# Reshaping a nanobody for a DUF6194 protein

The target is a DUF6194 domain-containing protein from the Terrabacteria group, possibly a single domain of it. The modeled site spans strands, loops and a stretch of helix.

Target sequence: MNSADFETFVMALPNVQCVKNFGYSLFFVGDDHRLPFVSIAHSDNDFDNVSNLDREGVFRLNIGVSKATFNDLNSCLPDGEIDFSMVNVFLPHPHYASQHFVCILNPDGDHVVRTKQLIKEAHAIAESIHQRKKDRR

Starting nanobody: QVQLVESGGGLVQPGGSLRLSCAASGFTFSDYTMNWYRQVPGQGLEWVTSIYFEGLAYYADSVKGRFTVSRDNPKSTVSLQMNSLKPEDTGVYYCMADTYNEGDYEHWGQGTQVTVSS

Co-folded model of the target and the binder:
């Protein structure tokens, strides 16, 4: 799947809005544009260049998952520096790992199915957060 | 103890400029998305802009090209440069820190008044 295929998949989920800005596609639940539950980085910029996205057809999916899922995906990572330019590997998000964001460049093979599952999980988390904030308890 | 304190509001003529600042404390600033919202007279809260990394920002259509958000993670500050101000930009501007963690809550400042009038 290319980046457009993933955008179509995310937009098919309930109550999703997309904002495209400066080389990113940002996906939100509803009109609350606080933090996207999924985003796609299409190119490097002065502030986000760790993934070498200026390679032809390369994009990075960023996905906000549960703490349990985050820990499971990253359980075997080494303690040293992470190479954020590797394709088809789930990595902690280079900036938002403390918020349980993971990333993957150009998901392929079995990781396509897994990526779709993670996107659905992120959407469910975002829906729960969105509803709680609207309740104003 | 979390605090967000906005400053830099005031009275300005149409076409003028203001720079708002938000000083943050009591949390790990670099882990949060920083946002500006405004309370427009007679309307609800309106999202203005958000900033993730020191350059990754996005804006409401009504302010694109006129407003620029920036952040200084070492100083725990976020700023909003507002140019070419219009009467419809009048409102109370709130700084907000948000996180995706299910157990964490958003943090709001008390706001700073911006008035654009002749």
């Amino acid at each position: 799947m290319n980046s457009a295929d993933f955008e179509t998949f995310v937009m098919a989920l309930p109550n999703v809005q997309c904002v495209k800005n400066f080389g990113y596609s940002l996906f939100f639940v509803g009109d609350d544009h606080r933090l996207p539950f999924v985003s796609i980085a299409h190119s490097d910029n002065d502030f986000d260049n760790v993934s070498n996205l200026d390679r032809e057809g390369v994009f990075r999916l960023n996905i906000g998952v549960s703490k349990a899922t985050f820990n499971d995906l990253n359980s075997c990572l080494p303690d040293g520096e992470i190479d954020f330019s590797m394709v088809n590997v789930f990595l902690p998000h280079p900036h938002y790992a403390s918020q349980h964001f993971v990333c993957i460049l150009n998901p392929d093979g079995d990781h396509v199915v897994r990526t779709k599952q993670l996107i659905k999980e992120a959407h469910a988390i975002a829906e729960s957060i969105h509803q709680r904030k609207k309740d104003r308890r | 103890q979390v605090q967000l304190v906005e400053s830099g509001g005031g009275l300005v003529q149409p076409g003028g400029s203001l720079r708002l600042s938000c000083a943050a404390s009591g949390f790990t600033f670099s882990d949060y998305t920083m946002n500006w919202y405004r309370q427009v007279p007679g309307q609800g809260l309106e999202w203005v802009t958000s900033i993730y990394f020191e350059g990754l920002a996005y804006y409401a259509d009504s302010v694109k090209g006129r407003f620029t958000v920036s952040r200084d993670n070492p100083k725990s500050t976020v700023s909003l440069q507002m140019n070419s101000l219009k009467p419809e930009d009048t409102g109370v501007y709130y700084c907000m820190a948000d996180t995706y963690n299910e157990g964490d809550y958003e943090h709001w400042g008390q706001g700073t008044q911006v008035t654009v009038s002749s």

Numbering runs sequentially along each chain, without an antibody scheme. Every structure and binding verdict here is computed rather than measured. Each round modifies the parent sequence, meaning the best design so far.

## Round 1: D98E

The starting binder has no reliable pose, so Asp98 in its CDR3 loop has no assignable contacts. Does D98E hurt predicted binding?

Result: Yes, it does. Glutamate keeps the charge and adds length, but without a pose for either design, the loss is unexplained.

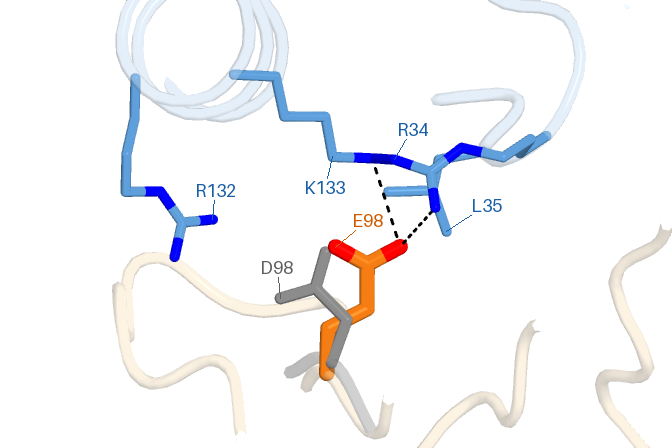
D98E with the old binder laid onto the new pose, showing the old side chain in gray, the new in orange, and target Arg34, Leu35, Arg132 and Lys133 in blue. In every panel, a dashed line is a polar contact in that particular model; a bond that most other predictions lack is treated as absent in the text.

## Round 2: E54D+Y58L

Binder Glu54 and Tyr58, in CDR2, also lack defined partners. Can E54D+Y58L be regarded as beneficial for modeled binding?

Result: No, it is inconsequential. The pose stays uncertain, and neither substitution is kept.

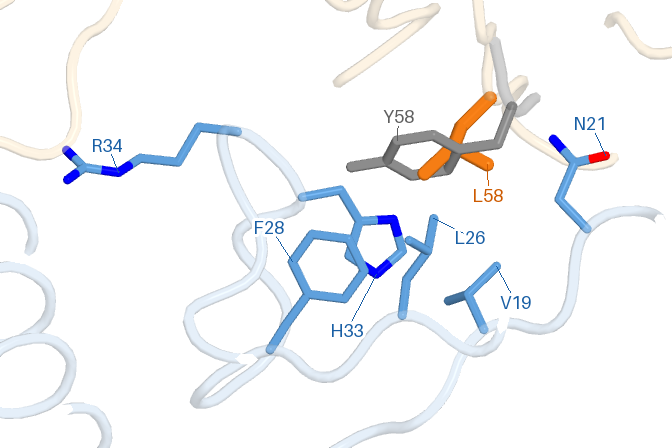
Y58L with target Val19, Asn21, Leu26 and Phe28.

## Round 3: T99V

Binder Thr99, in CDR3, has no established contacts, and valine swaps its hydroxyl for a methyl. True or false: T99V changes predicted binding very little?

Result: True. No convincing pose emerges, and the parent sequence stands.

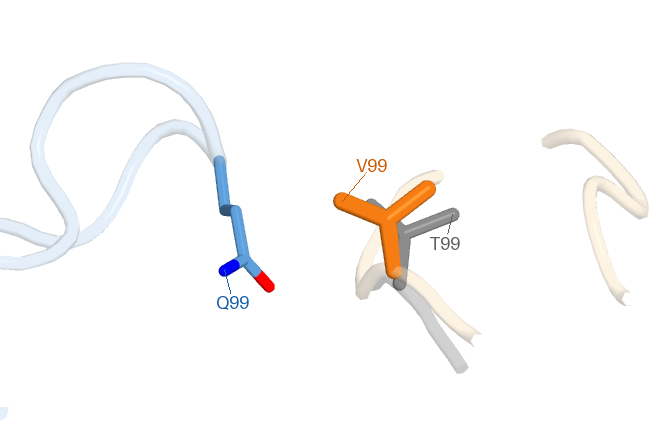
T99V with target Gln99.

## Round 4: T33S+Y100W

Neither binder Thr33 (CDR1) nor Tyr100 (CDR3) can be placed reliably on the target. Does T33S+Y100W gain or lose affinity?

Result: It gains predicted affinity and becomes the parent sequence.

A defined pose appears. Binder Trp100 nestles against target Phe37, Gly64, Gln99, Phe101, Ala122, Ile125, Ala126 and Ile129, and hydrogen-bonds to the Val65 backbone. Binder Ser33 only grazes target Arg34 and Leu35. Tryptophan's broad ring and NH donor plausibly suit this mostly hydrophobic pocket, though neither substitution is tested alone.

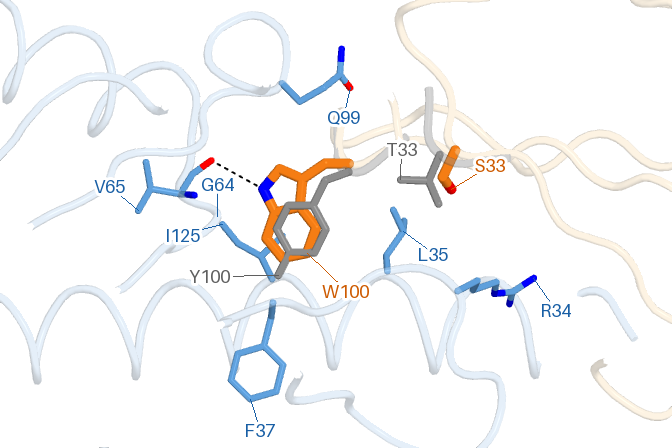
T33S+Y100W with target Arg34, Leu35, Phe37, Val65 and Ile125.

## Round 5: Y105N

Binder Tyr105, in CDR3, rests against target Arg132 and Arg136. Is Y105N affinity-enhancing, affinity-reducing or neutral?

Result: It is predicted to be neutral and is dropped. Asn105 has no lasting contact, while binder Tyr58 picks up target His33. The ring at 105 seems dispensable.

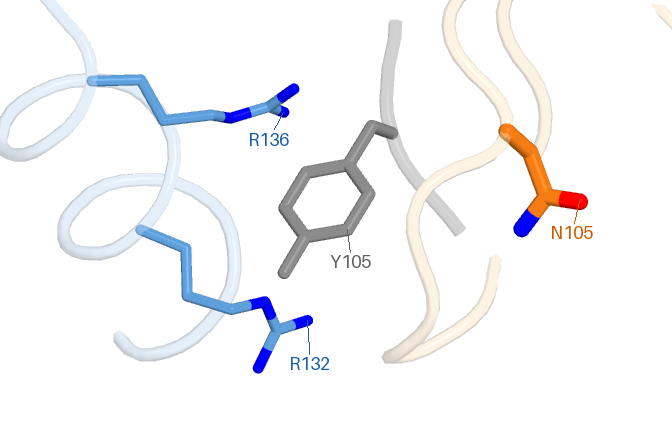
Y105N with target Arg132 and Arg136.

## Round 6: Y58L

Binder Tyr58 lies against target strand residues Asn21 and Leu26. If the budget covers only improvements, does Y58L qualify?

Result: It qualifies; predicted binding rises, and Leu58 is carried forward.

Leucine keeps those partners and adds target Val19, Phe28 and His33. Binder Tyr52 trades side-chain contact with target Tyr96 for Phe28 and a hydrogen bond to the His33 backbone. A compact, branched side chain probably fits this largely nonpolar surface better. In round 2, the unsettled pose or the accompanying E54D may have masked the benefit.

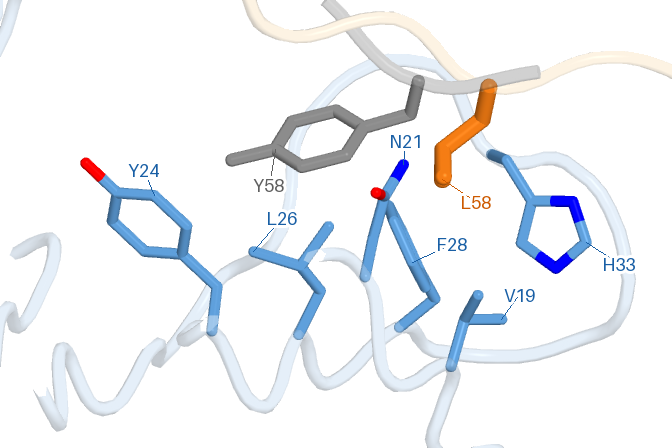
Y58L with target Val19, Asn21, Leu26, Phe28 and His33.

## Round 7: E102H

Binder Glu102, in CDR3, hydrogen-bonds to target Ser128 and, through its own backbone, to Arg132. Does E102H hurt binding?

Result: No, predicted binding is essentially unchanged, and Glu102 stays. Histidine merely brushes the target helix. Gains elsewhere, including a hydrogen bond from binder Thr99 to target Gln99, may offset the lost bonds.

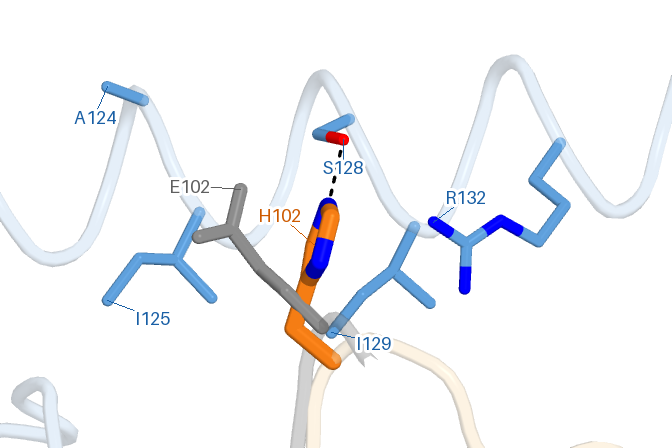
E102H with target Ile125, Ser128, Ile129 and Arg132.

## Round 8: S50N

Binder Ser50, in CDR2, hydrogen-bonds to the backbone of target His33. Can S50N be considered beneficial?

Result: No, it is inconsequential in the model and is not kept. Asparagine also reaches the target Arg34 backbone, but binder Tyr37 loses its hydrogen bond to target Asp32, perhaps an even trade.

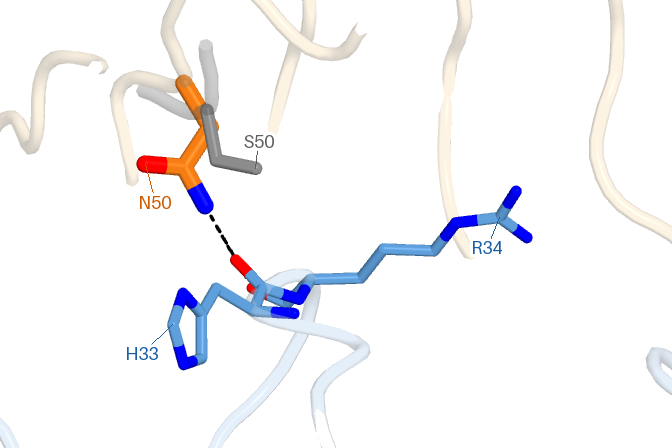
S50N with target His33 and Arg34.

## Round 9: F53L

Binder Phe53, in CDR2, leans on target Phe47. True or false: F53L makes little difference to binding?

Result: False; predicted binding deteriorates, so Phe53 stays. Leucine contacts target Tyr96 and Gln99 instead, while binder Tyr52 loses target Phe28 and its backbone hydrogen bond to Tyr96. The aromatic ring may help position CDR2.

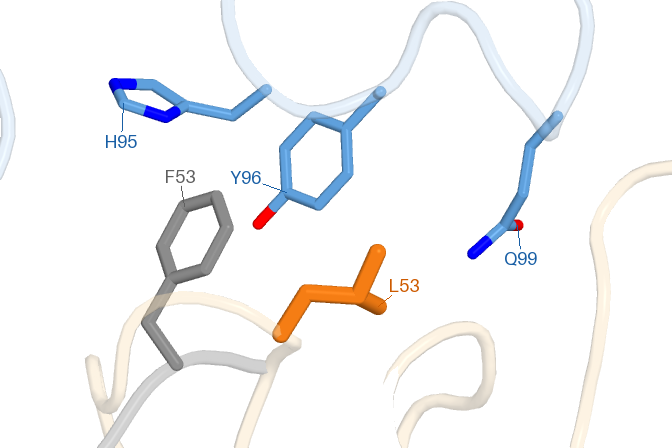
F53L with target His95, Tyr96 and Gln99, the old binder laid onto the new pose.

## Round 10: Y105E

Binder Tyr105 still contacts target Arg132 and Arg136. Does Y105E gain or lose affinity?

Result: It gains predicted affinity, and Glu105 joins the parent sequence.

Glutamate has no stable partner, so its direct contacts do not explain the gain. Since uncharged asparagine made no difference, longer-range attraction to the arginines is plausible. Other contacts shift too: binder Ser33 and Leu56 gain target Leu35 and Leu26, respectively, while binder Phe53 leaves target Phe47.

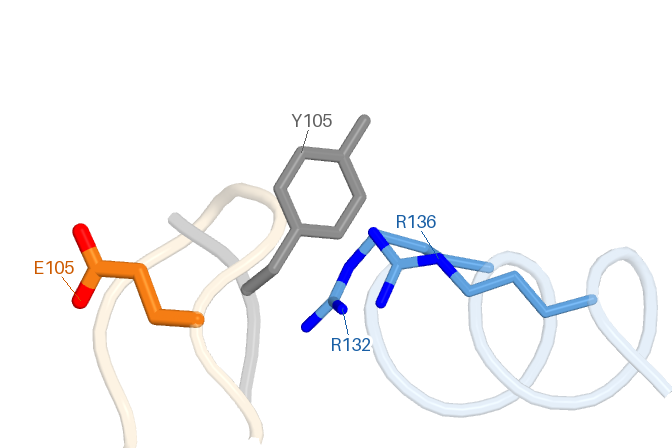
Y105E with target Arg132 and Arg136.

## Round 11: D31E+D98E

Binder Asp31, in CDR1, hydrogen-bonds to target Ser98 and touches Gln99, while binder Asp98 sits against target Arg34. Is D31E+D98E affinity-enhancing, affinity-reducing or neutral?

Result: It is predicted to be strongly affinity-reducing and is discarded. Binder Glu31 touches target Ser98 without the hydrogen bond, and binder Glu98 adds a salt bridge to target Lys133. Binder Trp100 loses target Ala122, suggesting that the longer side chains disturb the fit, though this round cannot separate their effects.

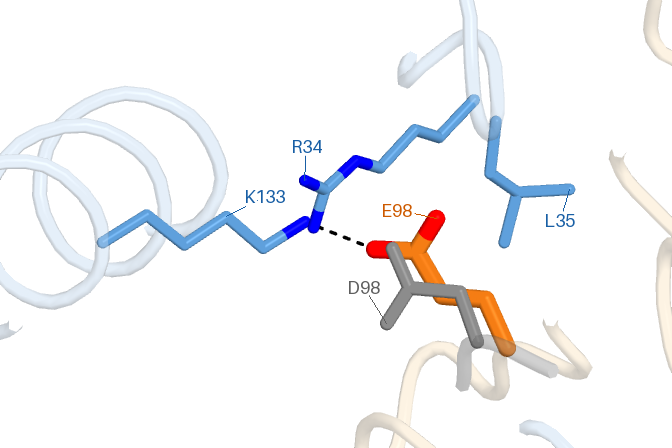
D98E with target Arg34, Leu35 and Lys133.

## Round 12: D98E

Here only binder Asp98, beside target Arg34, changes. Does D98E qualify on a budget reserved for improvements?

Result: It doesn't; predicted binding falls sharply, and Asp98 stays.

Glutamate forms salt bridges with target Arg34 and Lys133 and touches Leu35. However, binder Ser50 loses its hydrogen bond to target His33, and binder Phe53 loses target Tyr24. The extra length may shift the binder at a cost that salt bridges cannot repay.

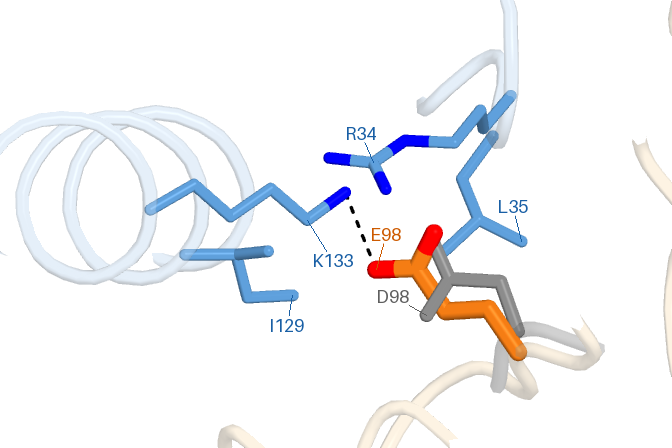
D98E with target Arg34, Leu35, Ile129 and Lys133.

## Round 13: S33Y

Binder Ser33 touches target Leu35 and hydrogen-bonds to the Arg34 backbone, while its own backbone bonds to target Tyr96. Does S33Y hurt binding?

Result: Yes, predicted binding weakens, so Ser33 stays. Tyrosine lies against target Arg34 and Leu35, replacing the earlier hydrogen bonds with a bond to the Leu35 backbone. A small residue probably fits better between these loops.

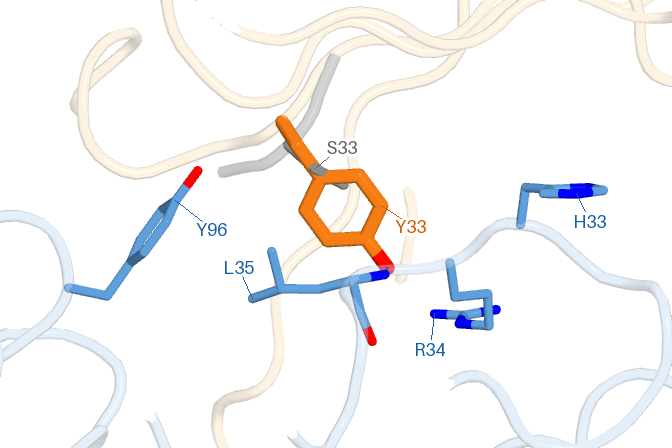
S33Y with target His33, Arg34, Leu35 and Tyr96.

## Round 14: F53L

Binder Phe53 now rests against target Tyr24, Asp48 and His95. Can F53L be regarded as beneficial here?

Result: No, it is predicted to be severely detrimental and is rejected. Leucine moves to target Tyr96, and binder Tyr52 again loses target Phe28 and its backbone bond to Tyr96. The repetition suggests that Phe53 braces its neighbor.

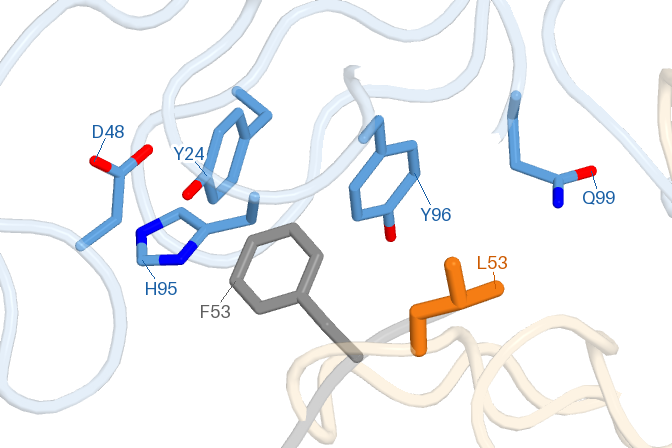
F53L with target Tyr24, Asp48, His95 and Tyr96.

## Round 15: Y52H

Binder Tyr52, in CDR2, contacts target Phe28 and Pro36 and hydrogen-bonds to the His33 backbone, while its own backbone bonds to target Tyr96. True or false: Y52H hardly changes binding?

Result: False; predicted binding drops steeply, and Tyr52 stays. Histidine touches only target Leu35, and binder Ser50 loses its bond to target His33. The smaller ring probably cannot reach tyrosine's partners.

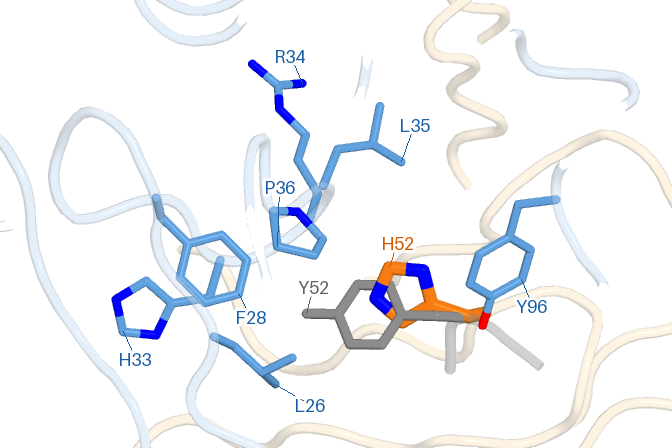
Y52H with target Phe28, His33, Leu35, Pro36 and Tyr96.

## The design: T33S+Y58L+Y100W+Y105E

The best design comes from round 10. It is predicted to bind far better than the start, with moderate confidence in the modeled interface.

Final nanobody: QVQLVESGGGLVQPGGSLRLSCAASGFTFSDYSMNWYRQVPGQGLEWVTSIYFEGLALYADSVKGRFTVSRDNPKSTVSLQMNSLKPEDTGVYYCMADTWNEGDEEHWGQGTQVTVSS

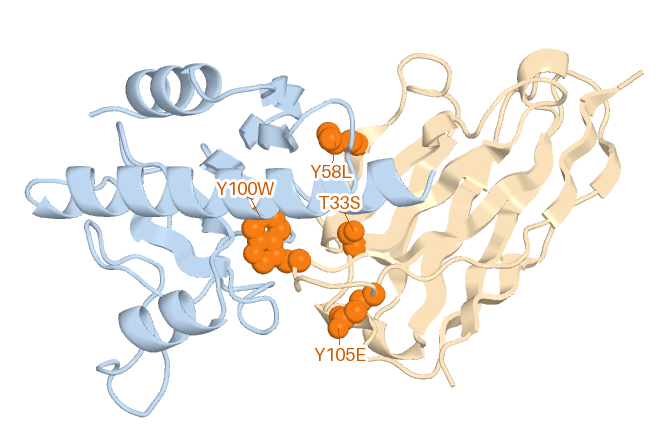
The final complex, with the target pale blue, the binder pale orange and the substituted side chains as orange spheres.

## What this target wants

The predictions favor tryptophan at binder position 100, in the pocket around target Phe37 and Ile125, and leucine at 58 on the target's strands. The binder's aromatic Tyr52 and Phe53 appear to anchor CDR2, while small, polar Ser33 and Ser50 hydrogen-bond to the target's loop backbone. Among the binder's acidic residues, short aspartate is favored at 98 and glutamate at 105, the latter probably for its charge.

The models argue against lengthening Asp98 to glutamate, putting bulky tyrosine at 33, or shrinking Tyr52 to histidine or Phe53 to leucine. Extra polar contacts, even salt bridges, bring no predicted gain in the variants that add them at 50 or 98, where existing contacts give way elsewhere.